Designing a nanobody against a RelE/ParE family toxin

The target is a type II toxin-antitoxin system RelE/ParE family toxin from Cytophagales, or possibly one domain of it: MNYDVILSDGFKRKFKSLSKKYRSLNGELAELISSLEENPNQGTSLGQRCYKIRLSIRSKSTGKSGGARIITYVVTEDEQVILLTIYDKKDKANLEPGELDQLLNDSAE

The starting binder is a 125-residue nanobody: QVQLQESGGGTVQPGGSLKLSCSAAPESYSRLETMGWFRQAPGQEREFVAGIHLTLGVTYYADSVKGRFTISRDNAMNAVYLQMNSVKAEDTAVYYCAARTTYSSALRYPDKAYWGQGTQVTVSS

The two are predicted to dock like this:
């Protein structure tokens, strides 16, 4: 059973900025997206069928964790995973209160 | 509904080059995430040739065309292209543009794709 992966407009805007900063990001994201087609429930559950996934960006040193975070929304009835946003861990530790609801509302429009 | 317009087919000599185009209206193109090409020779099943993810720029190729064909995109022109170099007789086929509104590694599950009408490529001396 395969899920369709959808990149929301908000995700694409954030991704464009990060991809200029990190040249390897496109390939790493493509690998994650292929994995999500087979296994949509990856990462730490945030509730509301959303997950936070850690995406490693090619590192020059051992022990470097994180890099980017991706928030997903899994719509099991449609077999879809929507990528809601991506952010650099250096710029943002966690979503702000109410931000998940905002991301979900924006994706529904 | 997405309508794809292919062009660039024709006859080419072995070892020669040909460039195929596939475009869509701007409103349709903006909803697409994956585009690519399949081909079908007489008596054969349709086979994947090349694909590209429009946002990520990641490309995919069938082994039979690697190193000879190049897929590219021009999002400003709402189009993707297949540059066919060093063509062989076995490249003779109808080439179909395919597109999806979702990410699809190498355009898997082609029954969920939008399709062009096809353009004939004939490799002959």
């Amino acid at each position: 059973m395969n899920y369709d992966v959808i990149l929301s407009d908000g995700f694409k805007r954030k991704f464009k900025s990060l991809s200029k900063k990190y040249r390897s990001l496109n390939g790493e994201l493509a690998e994650l997206i292929s994995s999500l087609e087979e296994n949509p429930n990856q990462g730490t559950s945030l509730g509301q069928r959303c997950y936070k996934i850690r995406l490693s960006i090619r590192s020059k040193s051992t022990g470097k964790s994180g890099g980017a975070r991706i928030i997903t929304y899994v719509v099991t009835e449609d077999e879809q995973v929507i990528l809601l946003t991506i952010y650099d861990k250096k710029d943002k530790a966690n979503l702000e209160p109410g931000e998940l609801d905002q991301l979900l509302n924006d994706s529904a429009e | 509904q997405v309508q794809l317009q292919e062009s660039g087919g024709g006859t080419v000599q072995p070892g020669g080059s040909l460039k195929l185009s596939c475009s869509a209206a701007p409103e349709s193109y903006s909803r697409l995430e994956t585009m690519g090409w399949f081909r079908q020779a007489p008596g054969q099943e349709r086979e994947f040739v090349a694909g590209i993810h429009l946002t990520l720029g990641v490309t995919y190729y069938a082994d039979s065309v690697k190193g000879r064909f190049t897929i590219s995109r021009d999002n400003a022109m709402n189009a993707v292209y297949l540059q066919m170099n060093s063509v062989k007789a076995e490249d003779t086929a109808v080439y179909y543009c395919a597109a999806r509104t979702t990410y699809s590694s190498a355009l898997r599950y082609p029954d969920k794709a939008y399709w062009g009408q096809g353009t004939q490529v004939t490799v002959s001396s």

The site spans a target strand, Asp4 to Leu7, and helices bearing Lys12, Phe15, Ala30, Ile33 and Glu37. The binder meets it mainly through CDR2 and CDR3. Numbering is sequential along each chain, with no antibody scheme. Every replacement is made in the binder, starting from the incumbent, the best design so far. All structures and binding outcomes here are computed predictions, not measurements.

Is the T102R variant predicted to bind less well than the incumbent? Yes, much less well. Thr102 in CDR3 rests against target Asp4 and Ile6. Arginine could in principle pair with the aspartate, but no reliable complex emerges, suggesting that the long side chain fits poorly beside this strand.

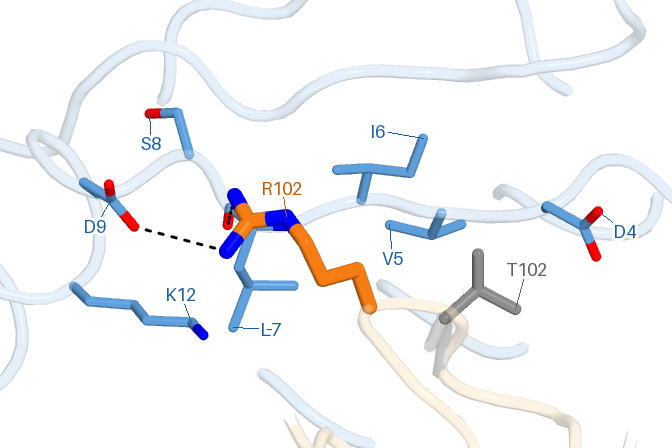
T102R beside target Asp4 and Ile6, with the old side chain gray, the new one orange and target residues blue. Dashes in these pictures mark polar contacts in a single prediction; a bond that most other predictions lack is treated as absent in the text.

True or false: with T55I, L56V, Y60R and Y109L, predicted binding weakens. True, and sharply. In the incumbent, Thr55 and Leu56 cover target Leu7, Phe15 and Leu29, Tyr60 grazes target Ala30, and Tyr109 hydrogen-bonds to target Asn2. Branching near the backbone at 56 may spoil the fit, but the variant has no dependable pose to check.

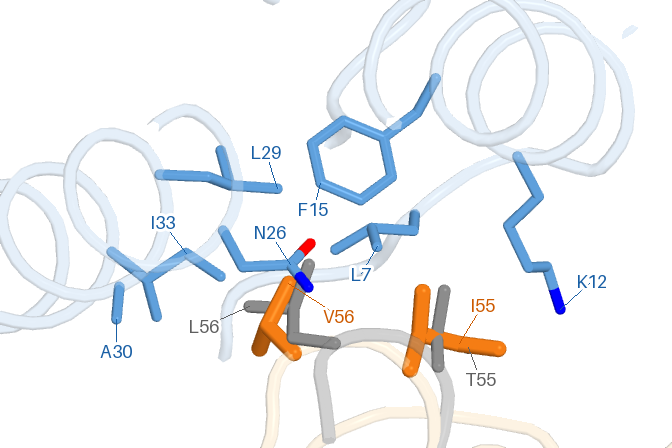
L56V and T55I near target Leu7, Phe15 and Leu29.

Do L56F, Y60N, S104K and Y109Q hurt modelled binding? Yes, badly. Leu56 lies against target Phe15, Leu29 and Ala30, where a rigid ring may be hard to accommodate, and lysine brings length and charge to position 104, near target Glu37. The binder's placement becomes uncertain, so no single replacement can be blamed.

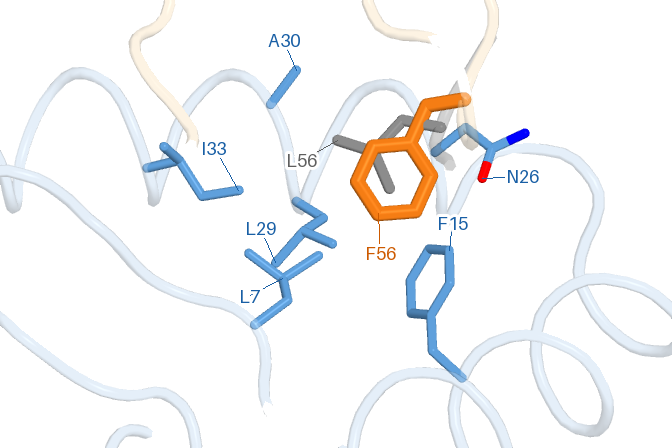
L56F among target Phe15, Leu29 and Ala30.

Is the variant with E33Q, V58L, Y103Q and R108Y expected to bind less well? Yes, by a wide margin, and it finds no convincing pose. It removes the charges behind two sets of salt bridges, binder Glu33 to target Lys12 and Arg108 to target Glu37 and Glu38. It also gives up the ring that meets target Ile33. These losses may add up.

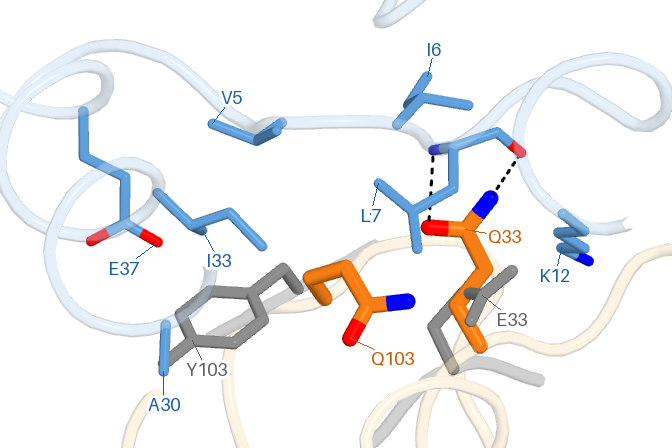
Y103Q and E33Q near target Val5, Lys12 and Ile33.

True or false: E33R, T55S, T101R and Y109G together lower predicted binding. True. Arginine at 33 puts a positive charge where glutamate paired with target Lys12, and serine lacks the methyl group of Thr55, which sits by target Leu7 and Phe15. Repulsion and thinner packing are plausible causes, though the modelled complex is too uncertain to confirm either.

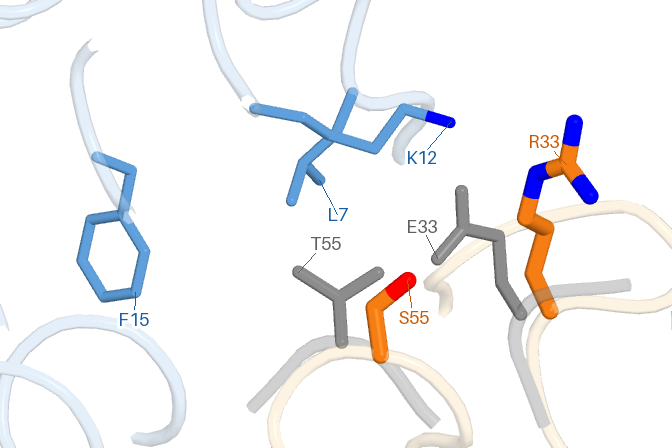
T55S and E33R by target Leu7, Lys12 and Phe15.

Do V58I, S104T, S105R and R108K hurt computed binding? Yes, severely. Three are conservative, whereas S105R puts a long cation in place of a small hydroxyl that bonds to target Ser34 and Glu37. Crowding there is possible, but without a trustworthy pose the cause stays open.

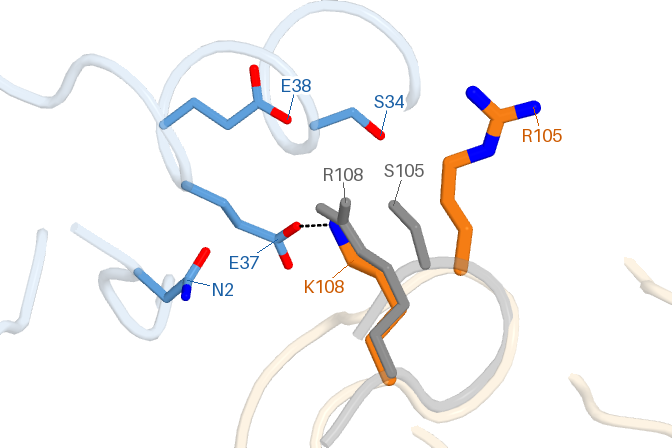
R108K and S105R facing target Ser34, Glu37 and Glu38.

Does the variant with H53L, T55F and Y109G bind less well in the prediction? No, it binds far better and becomes the incumbent. Phe55 keeps threonine's contacts with target Leu7, Lys12 and Phe15 and extends to Lys16. A ring suits these nonpolar groups and lysine stems, which may explain the gain, although the replacements are not tested separately. Leu53 only brushes target Ala30, and Gly109 gives up the bond to target Asn2.

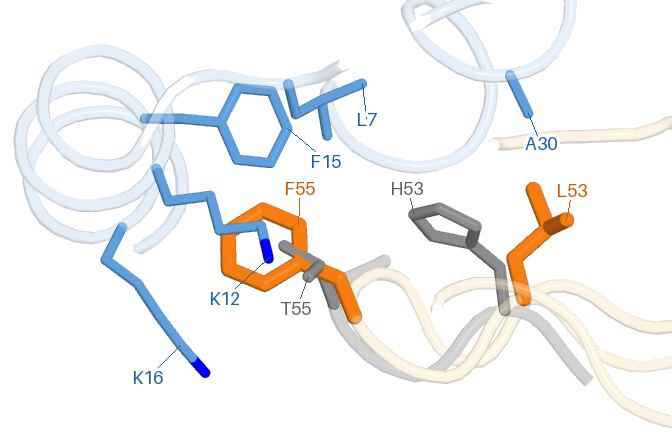
T55F and H53L with target Leu7, Lys12, Phe15, Lys16 and Ala30.

True or false: with V58H, the binder is predicted to hold the target less well. False; it binds better, and His58 is carried forward. Like valine, histidine leans on target Ala30, so its own contacts do not explain the result. Elsewhere, Tyr103 reaches target Leu7 and Ser105 regains a hydrogen bond to target Ser34, so the benefit may be indirect.

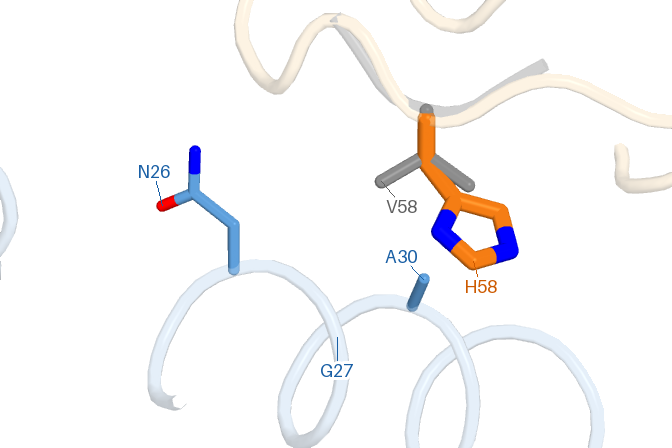
V58H next to target Asn26 and Ala30.

Do F55S, Y60H and R100H hurt predicted binding? Yes, greatly, and no reliable complex remains. Serine cannot cover target Leu7, Lys12 and Phe15 as Phe55 does. Histidine, shorter than arginine and mostly neutral, is unlikely to sustain the salt bridge from position 100 to target Asp4. Either loss could matter.

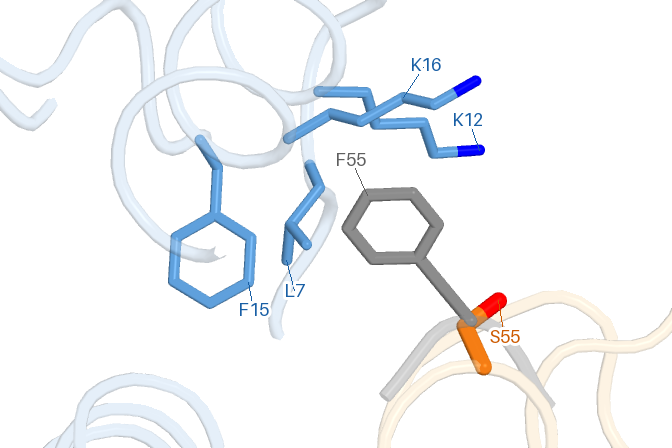
F55S opposite target Leu7, Lys12 and Phe15.

Is the R108G variant modelled as binding less well than the incumbent? Yes, less well. Arg108 forms salt bridges with target Glu37 and Glu38, while glycine makes no lasting contact. Ser104 picks up a hydrogen bond to Glu37, but Ser105 loses its bond to target Ser34. In this pose, the charge pairing appears worth keeping.

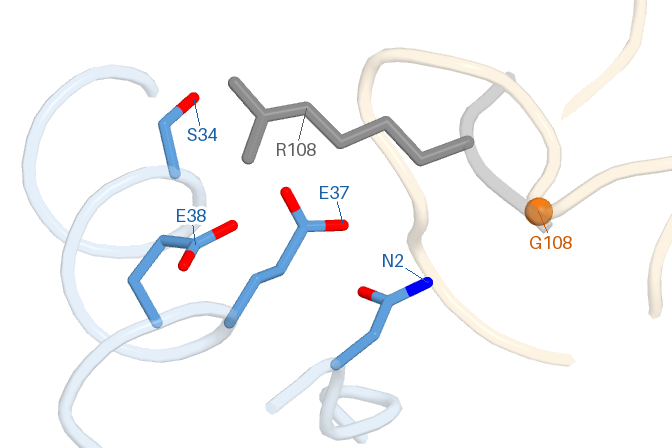
R108G near target Glu37 and Glu38.

True or false: H58I, Y103H, S105F and D111G weaken computed binding. False; it improves, and this variant takes over, with the binder sitting in a shifted position. Ile58 reaches target Phe15 and Asn26 as well as Ala30. His103 keeps the backbone pairing with target Val5 and adds hydrogen bonds to target Lys12 and the Leu7 backbone. Phe105 trades side-chain hydrogen bonds for nonpolar contact with target Ala30 and Ile33. Gly111 bonds through its backbone to target Asp4, which the former aspartate may have repelled. The credit belongs to the set.

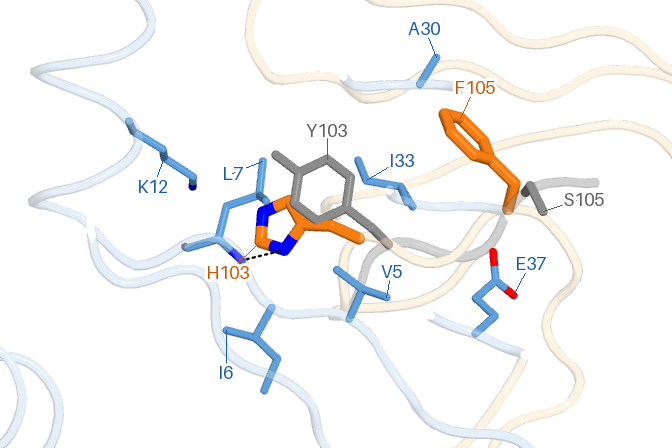
Y103H and S105F with target Val5, Leu7, Lys12, Ala30 and Ile33.

Do F55D, A106G, R108G and G111N hurt the expected binding? No, they help, and all are carried forward. Asp55 exchanges ring packing for salt bridges with target Lys12 and Lys16, a natural match of charges. Asn111 adds a side-chain hydrogen bond to target Asp4, and Gly106 preserves the backbone bond to target Glu37. Since the shift, Arg108 has merely rested on target Asn2, which probably explains why glycine is now tolerable there.

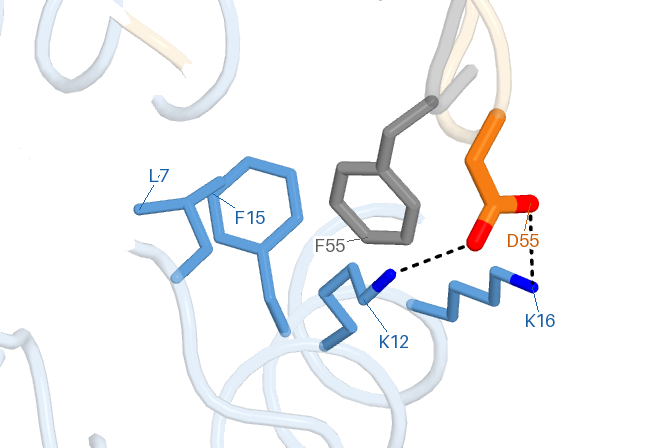
F55D beside target Lys12 and Lys16.

Is the variant with R100K, T102A, H103R and P110L predicted to bind less well? Yes, far less well. Lys100 keeps the charge but loses the salt bridge to target Asp4, and Ala102 and Leu110 also fall out of contact. Arg103 finds target Asp9, but lies near the like-charged Lys12 and abandons the backbone pairing with Val5. The grip on the target strand seems largely undone.

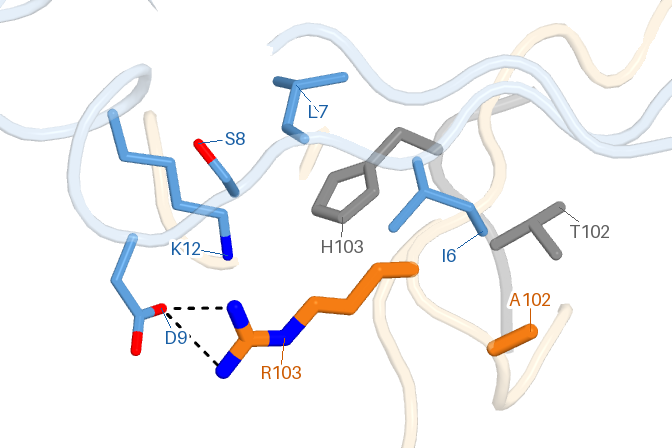
H103R and T102A near target Ile6, Asp9 and Lys12, with the old binder laid onto the new pose.

True or false: with D55S, H103F, F105M and G106R, modelled binding declines. True, steeply. Ser55 forfeits both salt bridges to the target lysines. Phe103 still pairs with target Val5, but its ring cannot hydrogen-bond and the bond to the Leu7 backbone disappears. Met105 retains the packing on target Ala30 and Ile33, and Arg106 gains a salt bridge to target Glu38, apparently too little to compensate.

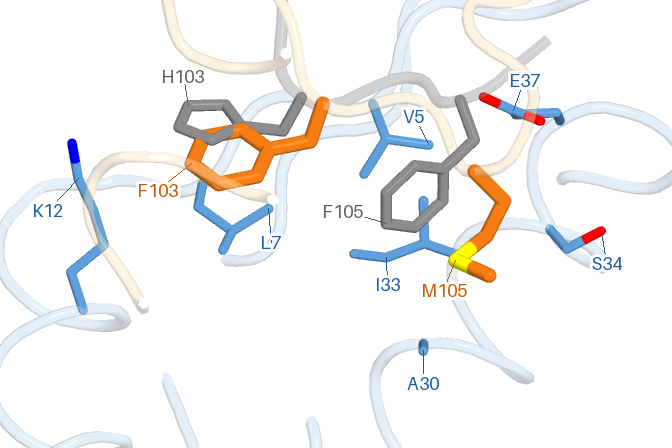
H103F and F105M by target Val5, Leu7, Ala30 and Ile33.

Do R100I, T102N, S104Y and N111L hurt predicted binding? Yes, heavily. All four original residues touch target Asp4, three through a salt bridge or hydrogen bonds. Isoleucine and leucine offer a carboxylate no polar side chain, and tyrosine is much bulkier than serine. Disruption around Asp4 is a likely reason, though no credible pose shows it.

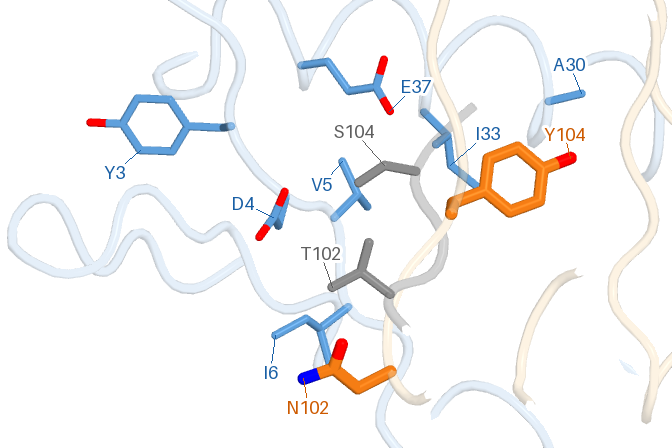
S104Y and T102N alongside target Asp4, Val5, Ile6 and Glu37.

Is the variant with R100N, G108I, G109F and P110G expected to bind less well? Yes, less well. Asn100 loses the salt bridge to target Asp4, Gly110 loses proline's packing on target Asp4 and Glu79, and hydrogen bonds from Ser104 and Asn111 to Asp4 also go. Ile108 gains contact with target Asn2 and Glu38, and binder Lys112 pairs with Glu79, but these seem a poor exchange.

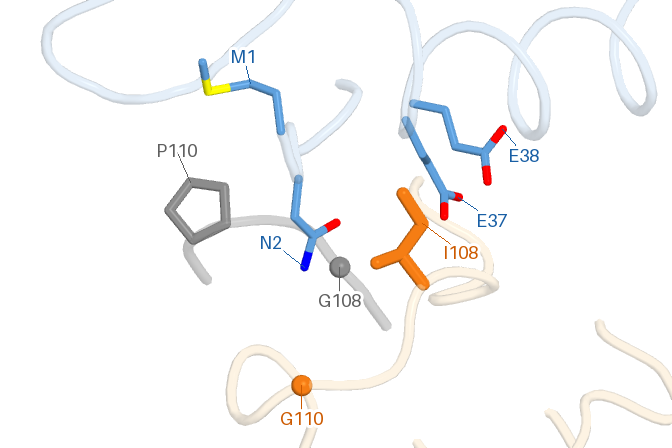
G108I and P110G near target Asn2 and Glu38, with the old binder laid onto the new pose.

The best design overall carries H53L, T55D, V58I, Y103H, S105F, A106G, R108G, Y109G and D111N, and is predicted to bind far better than the start, with a confidently modelled interface: QVQLQESGGGTVQPGGSLKLSCSAAPESYSRLETMGWFRQAPGQEREFVAGILLDLGITYYADSVKGRFTISRDNAMNAVYLQMNSVKAEDTAVYYCAARTTHSFGLGGPNKAYWGQGTQVTVSS

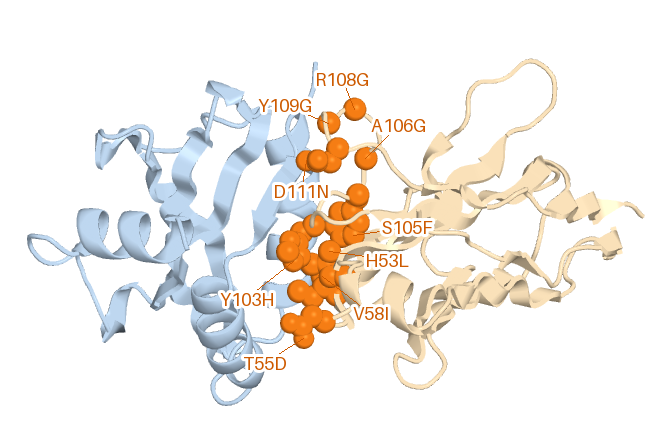
The final complex, with the target pale blue, the binder pale orange and side chains that differ from the start as orange spheres.

On the target strand, the predictions favor a CDR3 that pairs backbones with Val5 and surrounds Asp4 with polar partners: Arg100, a small hydroxyl at 104 and an amide at 111. Thr102 and Pro110 pack alongside, while His103 both packs and hydrogen-bonds at target Leu7.

On the target helices, they favor an acid at binder position 55 facing Lys12 and Lys16, although phenylalanine serves in earlier designs. Leu56, Ile58 and Phe105 supply nonpolar cover for target Phe15, Leu29, Ala30 and Ile33, and Tyr60 hydrogen-bonds to target Glu31 and Ser34.

The predictions argue against arginine at 102 and, less firmly because the evidence comes from grouped replacements, against serine at 55, extra positive charge near target Lys12, or any substitute tried for Arg100. Arginine at 108 appears valuable while it reaches target Glu37 and Glu38, so judge each side chain in the pose it currently occupies.